# Designing a minibinder against the flagellar protein FliJ

Target, the FliJ protein from Sporomusaceae: MKPFRFRLEKLLEFRKTHKEQSQIAFLQATRQLRIEKDLSAELECNLSGNIALLHTQQQQSLSVEILKSFRYYIDKISDDINKQNLLVIRAEEHRHECLCILAEAEKNHKVVEKYRERKLQQYQDDTMKEEQKLLDEIGLQIYIRDK

Starting design, a minibinder of 94 residues: MDERAKKLAEELMKDPEKTIERYVKEGKLNELIDLGAEYILYAEDNGELSEEELEKLEKIAEKAAKKQNKIPMNRVKKNPFFQRILRKREEASQ

Computed backbone of the complex, before any changes:
């Protein structure tokens, strides 16, 4: 009885490997997007906190130099937020590209996987037919001999 | 499909690199690989190709699949965010 052989086994392996590599890239991109979003949220929190502190201090007759320092720092955080929002957008674009690549890699792997499953089923059916033929032939030989 | 796939197999056997590059430029490399895979299995089932011809088409399909894999990952590797991630991983491993 011959073992099962799938002619496109190496093609299947290449597509499985590519799918796995695409999965890793997508997960890394997803983690990086989360990191960038968390940093954006931290900057927003810092901005809100410093605006609230400035409003409280304005009621206390601060020096011009202290107020200038607050305004400079708030403007700096606002600039950092703008830059961080751009990085979040770029991370989202990168994650989306990785997702598209993964989706195509999964589709491509599944197509060849289905070919293998179909060939395996055909092999199993053919093997059962050959085994039944052999059993029928053996039974006939036993019957003829014992008659 | 058999006629289209048969013509494709003949073209691939004649000059596989040129055929693969043409399908890459047209954005149809996946279609080439799928059609070729179907034909290889069909030809095997029906005894239409020798074992040598089937092995040749297998190697061509493997070459095309390797090229297909490189094209998307090259775009991902060129992304500045991905390069930043790689630098951070190298620094962490020191």
């Amino acid at each position: 009885m011959k073992p099962f052989r799938f002619r496109l086994e190496k093609l299947l392996e290449f597509r499985k490997t590519h799918k796995e590599q695409s999965q890793i890239a997508f997960l890394q991109a997803t983690r990086q997007l989360r990191i960038e979003k968390d940093l954006s949220a931290e900057l927003e929190c810092n901005l809100s906190g410093n605006i609230a502190l400035l409003h409280t201090q304005q009621q206390q007759s601060l020096s011009v130099e202290i107020l200038k320092s607050f305004r400079y720092y708030i403007d700096k955080i606002s600039d950092d937020i703008n830059k961080q929002n751009l990085l979040v957008i770029r991370a989202e674009e990168h994650r989306h590209e990785c997702l598209c690549i993964l989706a195509e890699a999964e589709k491509n792997h599944k197509v060849v996987e289905k070919y293998r499953e179909r060939k395996l089923q055909q092999y199993q059916d053919d093997t059962m037919k050959e085994e039944q033929k052999l059993l029928d032939e053996i039974g006939l030989q036993i019957y003829i001999r014992d008659k | 499909m058999d006629e289209r796939a048969k013509k494709l197999a003949e073209e691939l056997m004649k000059d596989p690199e040129k055929t693969i590059e043409r399908y890459v430029k047209e954005g149809k490399l996946n279609e080439l690989i799928d059609l070729g895979a179907e034909y290889i299995l069909y030809a095997e089932d029906n005894g239409e190709l020798s074992e040598e011809e089937l092995e040749k088409l297998e190697k061509i399909a493997e070459k095309a699949a390797k090229k297909q894999n490189k094209i998307p990952m090259n775009r991902v590797k060129k992304n500045p965010f991905f390069q930043r991630i790689l630098r951070k991983r190298e620094e962490a491993s020191q």

The site on FliJ was mostly helical, with a loop carrying R5, F6, R7 and L8 at one end. Nearby lay the target's hydrophobic and aromatic L11, F14 and Y115, among the positively charged K10, R15 and K119. The surface continued past H18 and I101 to a patch around Q28, Q32, R90 and H94. The binder met this long site with helices 3, 4 and 5.

All structures and outcomes here were computed rather than measured, so they remain unverified predictions. Each variant was made from, and compared with, the working design, meaning the best design up to that point.

## 1. R75H and R89T

In the starting binder, R75 on helix 4 formed a salt bridge with target E97, while R89 on helix 5 only grazed target Q28. Swapping them for histidine and threonine left predicted binding about the same.

H75 scarcely reached target E97, and T89 had no lasting contact, suggesting that neither arginine was essential. The swaps were not kept.

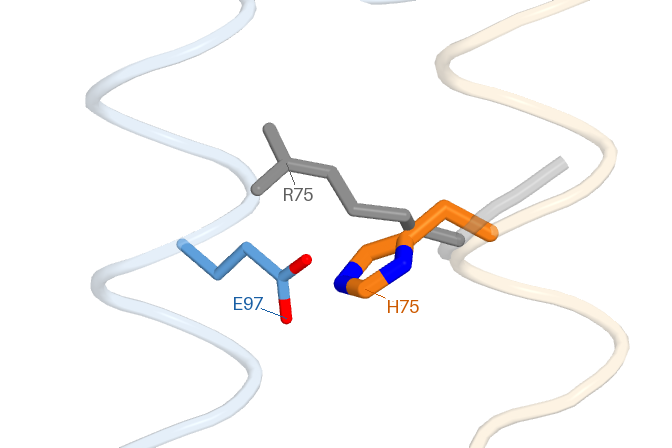
R75H beside target E97, with the old side chain in gray, the new one in orange and the target's residues in blue. The close-ups each come from a single predicted structure, whose polar contacts are dashed; only those that persist from model to model count as bonds in the text.

## 2. I40L and L54E

Binder I40 on helix 3 rested against target R7 and L8, and L54 on helix 4 also lay against R7. With leucine at 40 and glutamate at 54, the modelled interaction got much weaker.

The binder could no longer be placed reliably. A charge replacing L54 may have disturbed hydrophobic packing beside the target loop, although this pair did not isolate that effect. Both swaps were discarded.

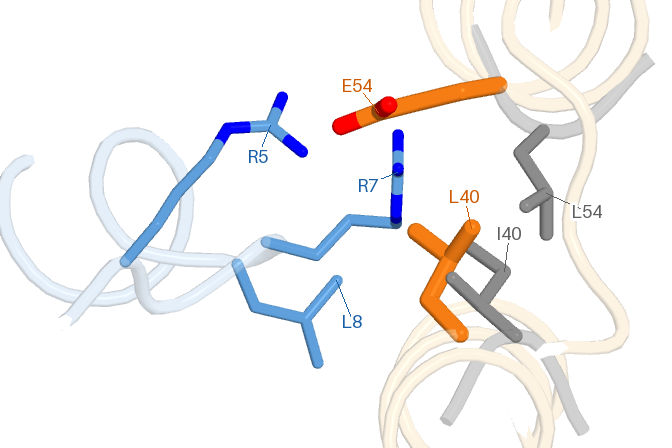
I40L and L54E near target R5, R7 and L8, with the variant laid onto the working design's pose.

## 3. L41A and F82T

The binder's L41, on helix 3, nestled among target F6, L8 and Y115, and its F82, on helix 5, leaned on target H94. Shrinking them to alanine and threonine was predicted to impair binding.

A41 retained only target Y115, which lost its hydrogen bond to binder E38. T82 hydrogen-bonded to target H94, but this apparently could not repay the lost nonpolar packing. The starting design stayed in place.

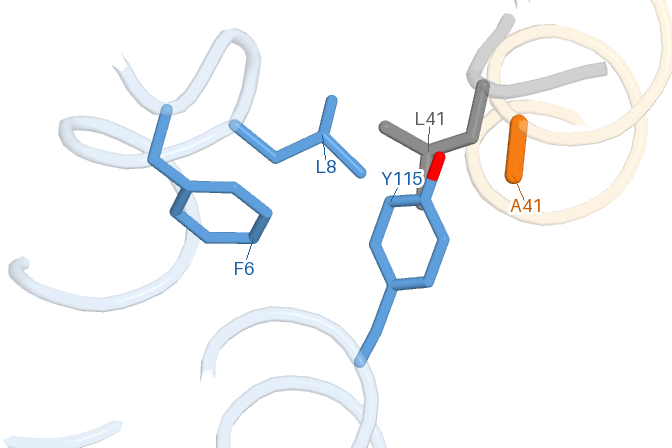
L41A with target F6, L8 and Y115.

## 4. E58W and M73N

On binder helix 4, E58 lay along target R7 and formed a salt bridge with it, while M73 brushed target H18. Tryptophan and asparagine at these positions were expected to hurt binding severely.

No dependable pose emerged. Trading the arginine's acidic partner for a bulky ring was a plausible cause, though M73N may have contributed. Neither swap was retained.

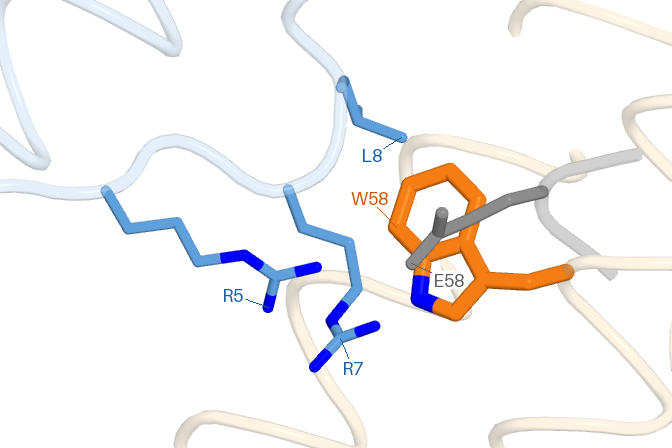
E58W near target R5, R7 and L8, with the variant superimposed on the working design's pose.

## 5. A37K and E44D

Binder A37 on helix 3 lightly touched target L8, L11 and Y115, and E44, two turns along, paired with target R7 through packing and a salt bridge. Introducing lysine and aspartate was predicted to impair binding greatly.

The complex was too uncertain for its contacts to be read. A long, charged lysine probably fitted poorly against the hydrophobic patch, but the shorter acid could have shared the blame. The variant was dropped.

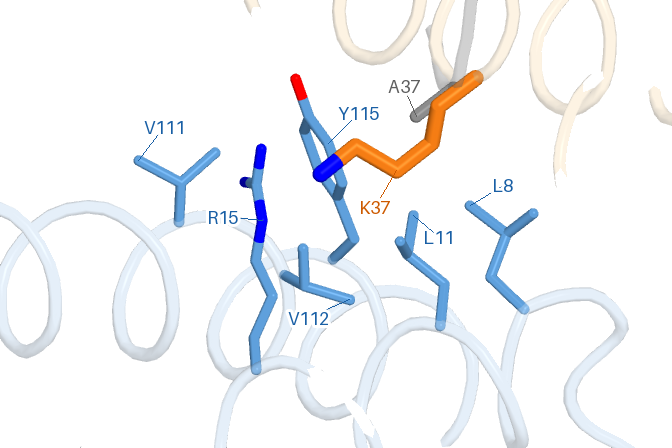
A37K among target L8, L11, R15, V111, V112 and Y115, with the variant laid onto the working design's pose.

## 6. Q68E and P72V

This variant put glutamate and valine into binder helix 4, where Q68 had hydrogen-bonded to target R15 and P72 had rested on target I101. The modelled interaction got stronger, and both swaps entered the working design.

E68 made a salt bridge with target R15, V72 touched target H18 as well as I101, and binder M73 settled against H18 too. Replacing proline also restored a backbone NH, which may have steadied the helix. The gain could have come from either swap or both.

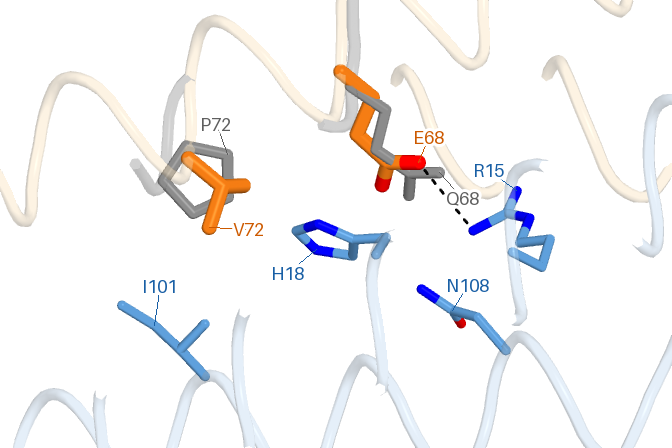
P72V and Q68E with target R15, H18, I101 and N108.

## 7. E44R and V72I

Binder E44 now formed salt bridges with target R7 and K119, and V72 contacted target H18 and I101. Reversing the charge with arginine, while enlarging the valine to isoleucine, was expected to hurt binding.

The binder adopted a different pose, with R44 against target Q122 and paired with D126, and I72 on target H18 alone. Repulsion from the target's R7 and K119 may have driven the rearrangement. Variant 6 remained the working design.

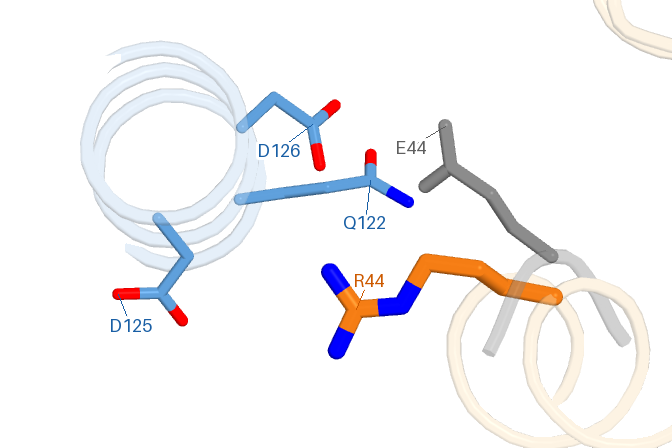
E44R with target Q122, D125 and D126, with the earlier binder laid onto the new pose.

## 8. E58D and I85M

Aspartate replaced binder E58, a partner of target R7, and methionine replaced I85, which sat against target Q32 from helix 5. Predicted binding hardly moved.

D58 preserved both the packing and the salt bridge with target R7, so a shorter acid seemed sufficient. M85 only skimmed target Q32. Neither swap was carried forward.

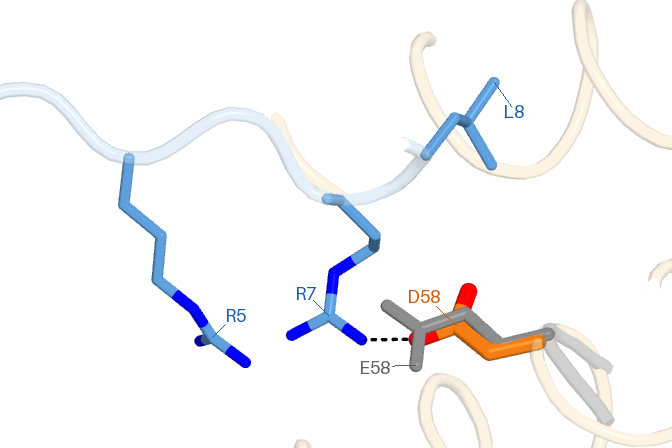
E58D beside target R5, R7 and L8.

## 9. F81D and F82M

On binder helix 5, F81 spread across target Q32, E36, L87, R90 and A91, and F82 covered target H94. Exchanging these rings for aspartate and methionine left the modelled interaction about as strong as before.

D81 formed a salt bridge with target R90, though close to the like-charged E93, and M82 reached target Q32 and H94. Binder I85 gained packing against target R90 and A91, as did binder K88 against L87. These contacts may have offset the missing rings. The working design was unchanged.

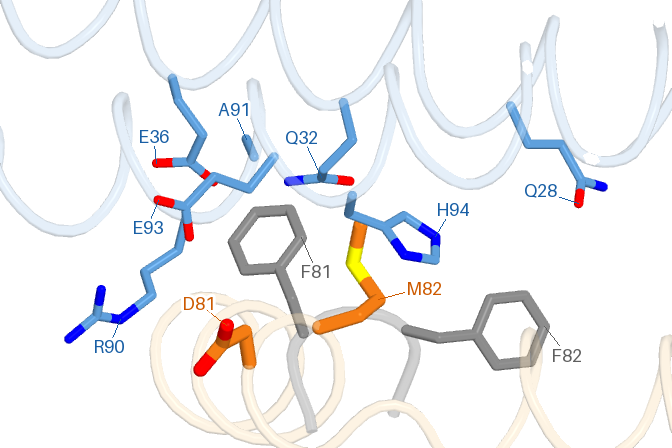
F81D and F82M with target Q28, Q32, E36, R90, A91, E93 and H94.

## 10. E68F and I85Y

Binder E68 held a salt bridge to target R15, and I85 lay against target Q32. Swapping in phenylalanine and tyrosine was predicted to improve binding, and this variant became the working design.

Y85 lay against target Q28 and hydrogen-bonded to it, whereas F68 made only glancing contact with target R15, H18, E104 and N108. Tyrosine's reach and polar hydroxyl offered a plausible explanation, although the swaps were not tested separately. The salt bridge from position 68 appeared dispensable.

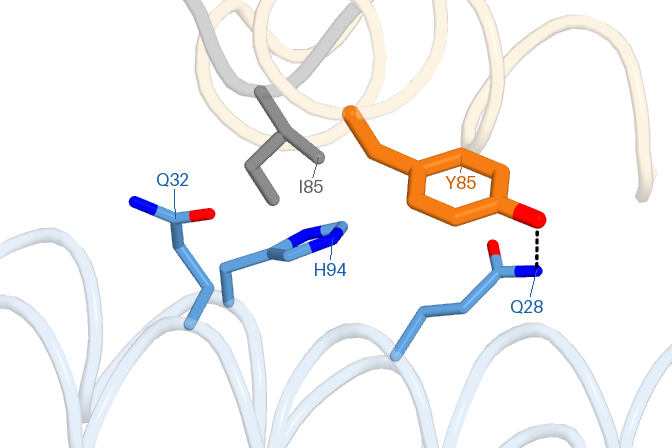
I85Y with target Q28, Q32 and H94.

## 11. D45N and E62L

D45 on binder helix 3 formed a salt bridge with target K119, and E62 on helix 4 rested on target K10 and F14. Neutralizing them to asparagine and leucine was expected neither to help nor to hurt.

N45 hydrogen-bonded to target K119, and L62 kept the glutamate's packing partners, suggesting that neither contact required a charge. Nearby, binder N69 moved its hydrogen bond from the backbone of target F14 to H18. The swaps were set aside.

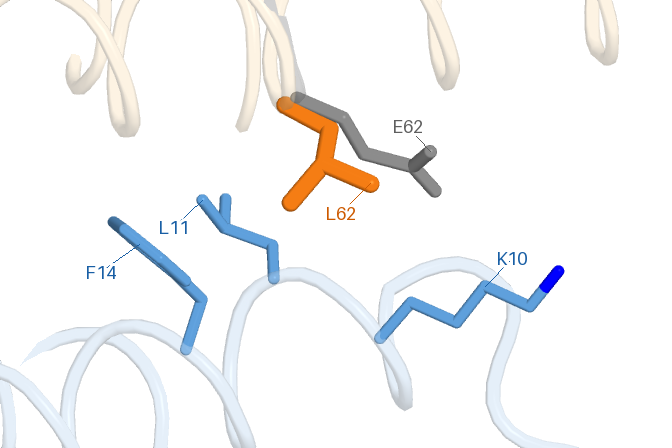
E62L with target K10, L11 and F14.

## 12. E58Y and E62D

Here binder E58, paired with target R7, became tyrosine, and E62, lying on target K10 and F14, became aspartate. The modelled interaction got far weaker.

Y58 touched target R7 and L8 without a salt bridge, and D62 hardly reached target R7 and K10. The pose shifted: binder I40 left the target loop, N30 lost its hydrogen bond to target N108, and K66 approached the like-charged target K10. As in variant 4, an aromatic ring at 58 was the suspected cause, again alongside a second swap. Neither was kept.

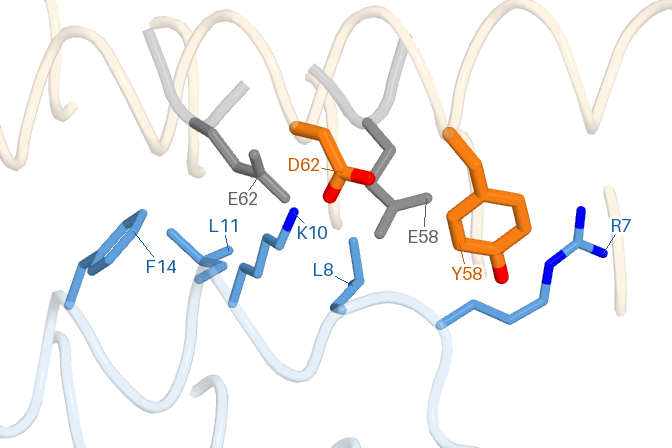
E58Y and E62D with target R7, L8, K10, L11 and F14.

## 13. I33L and E44G

On binder helix 3, I33 pressed against target L11, and E44 bridged target R7 and K119. With leucine and glycine in their places, predicted binding stayed about level.

L33 lay against target R15 instead, G44 made no persistent contact, and binder L41 lost touch with target F6. The contacts did not explain why these losses cost so little. Variant 10 remained the working design.

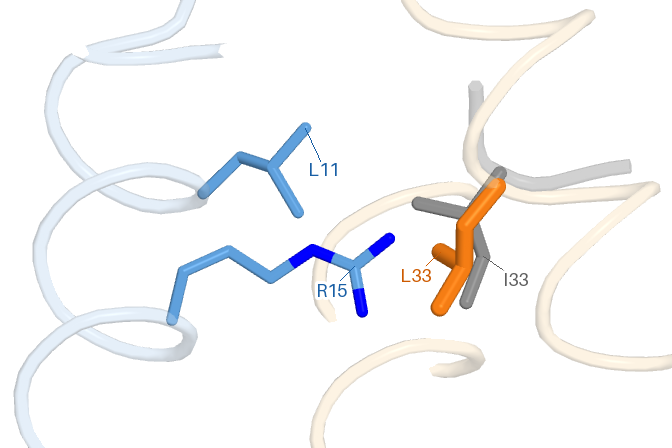
I33L with target L11 and R15.

## 14. I40L and F81L

Leucine replaced both binder I40, which touched target R7 and L8, and F81, which covered target Q32, E36, L87, R90 and A91. The pair made little difference to the modelled interaction and was not adopted.

L40 kept the same partners, pointing to L54E as the likelier problem in variant 2. L81 settled on target R90, A91 and H94, apparently an adequate substitute for the ring, while binder R75 lost its salt bridge to target E97.

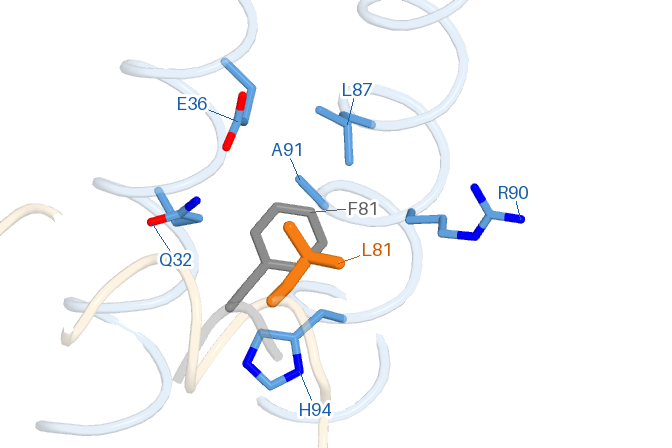
F81L with target Q32, E36, L87, R90, A91 and H94.

## 15. N69T and R84H

Binder N69 on helix 4 hydrogen-bonded to the backbone of target F14 and leaned on H18, while R84 on helix 5 formed a salt bridge with target E36. Threonine and histidine were predicted to leave binding much as it was.

T69 touched and hydrogen-bonded to target H18, perhaps replacing one polar contact with another. H84 found no steady partner, and binder M73 moved from target H18 to S22. The working design stood.

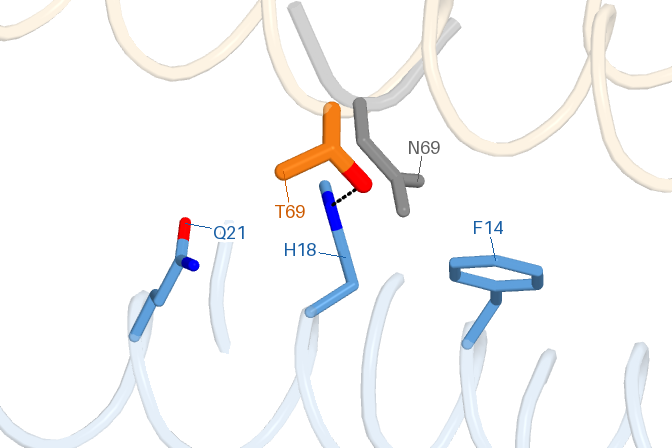
N69T with target F14, H18 and Q21.

## 16. E62I and R75W

Binder E62, against target K10 and F14, was swapped for isoleucine, and R75, paired with target E97, for tryptophan. No appreciable change in binding was predicted.

I62 contacted target K10 and L11, and W75 lay across target E97 and I101. The new packing may have balanced the lost salt bridges, including that between binder E58 and target R7. Binder E51 also gained one with target R5. The swaps were not retained.

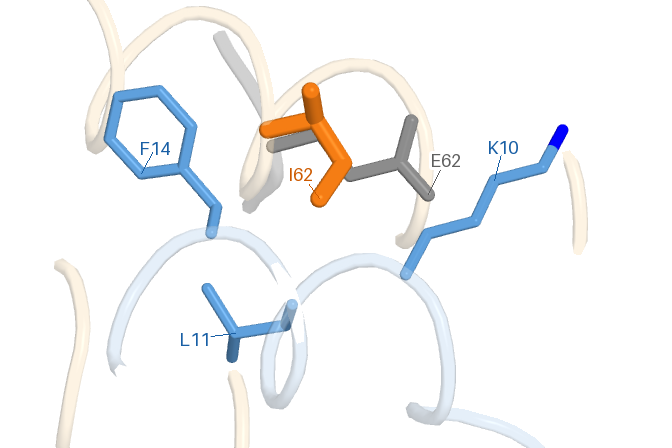
E62I with target K10, L11 and F14.

## 17. I33Q and A37S

Binder I33 rested on target L11, and A37 sat just within reach of target L8, L11 and Y115. The polar replacements glutamine and serine were expected to hurt binding.

Q33 merely grazed target L11 and R15, and S37 kept the alanine's faint contacts. Polar groups probably suited this hydrophobic patch poorly, giving up water without gaining hydrogen bonds to the target. The variant was rejected.

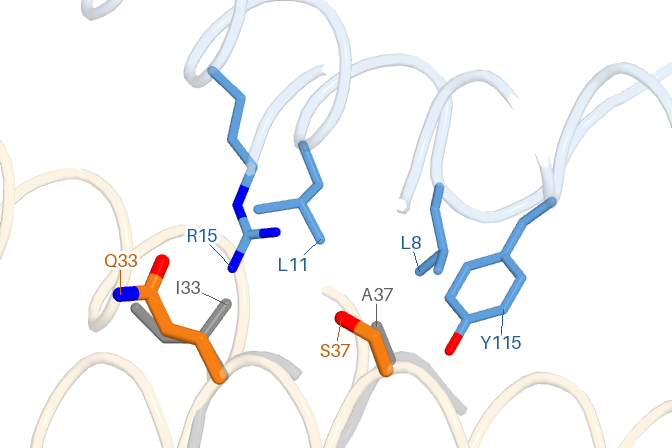
A37S and I33Q with target L8, L11, R15 and Y115.

## The final design and what FliJ wants from a binder

The best design overall was variant 10: MDERAKKLAEELMKDPEKTIERYVKEGKLNELIDLGAEYILYAEDNGELSEEELEKLEKIAEKAAKKFNKIVMNRVKKNPFFQRYLRKREEASQ

It differed from the start by Q68F, P72V and I85Y. Its interface was modelled with confidence, and its predicted binding was far better.

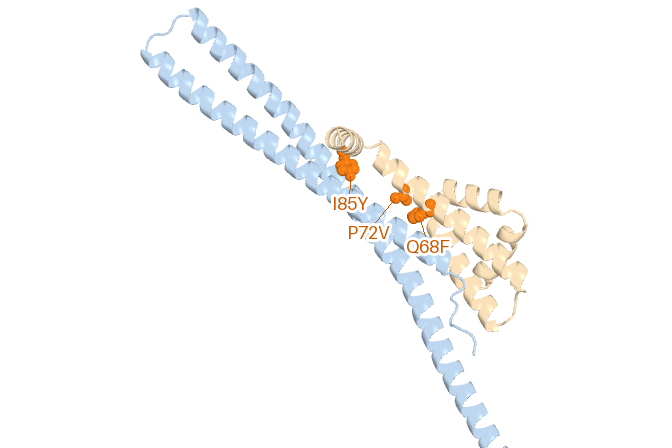
The final complex, with the target in pale blue, the binder in pale orange and the side chains that differ from the start as orange spheres.

The predictions favored a binder anchored around the target's R7, L8, L11 and Y115. That meant nonpolar side chains at binder positions 33, 40, 41 and 54, a small alanine at 37, and an acid of either length at 58. Farther along, they favored valine at 72 against target H18 and I101, and tyrosine at 85 against target Q28, together with phenylalanine at 68. Binder positions 45, 69, 75, 81, 84 and 89 were more forgiving, and 62 accepted leucine or isoleucine.

The predictions argued against an aromatic ring at binder position 58, lysine at 37, glutamate at 54, a polar pair at 33 and 37, and alanine at 41. Position 44 could lose its acid, but fared poorly with arginine. Because every swap was tested with a partner, these preferences for individual positions remain inferences.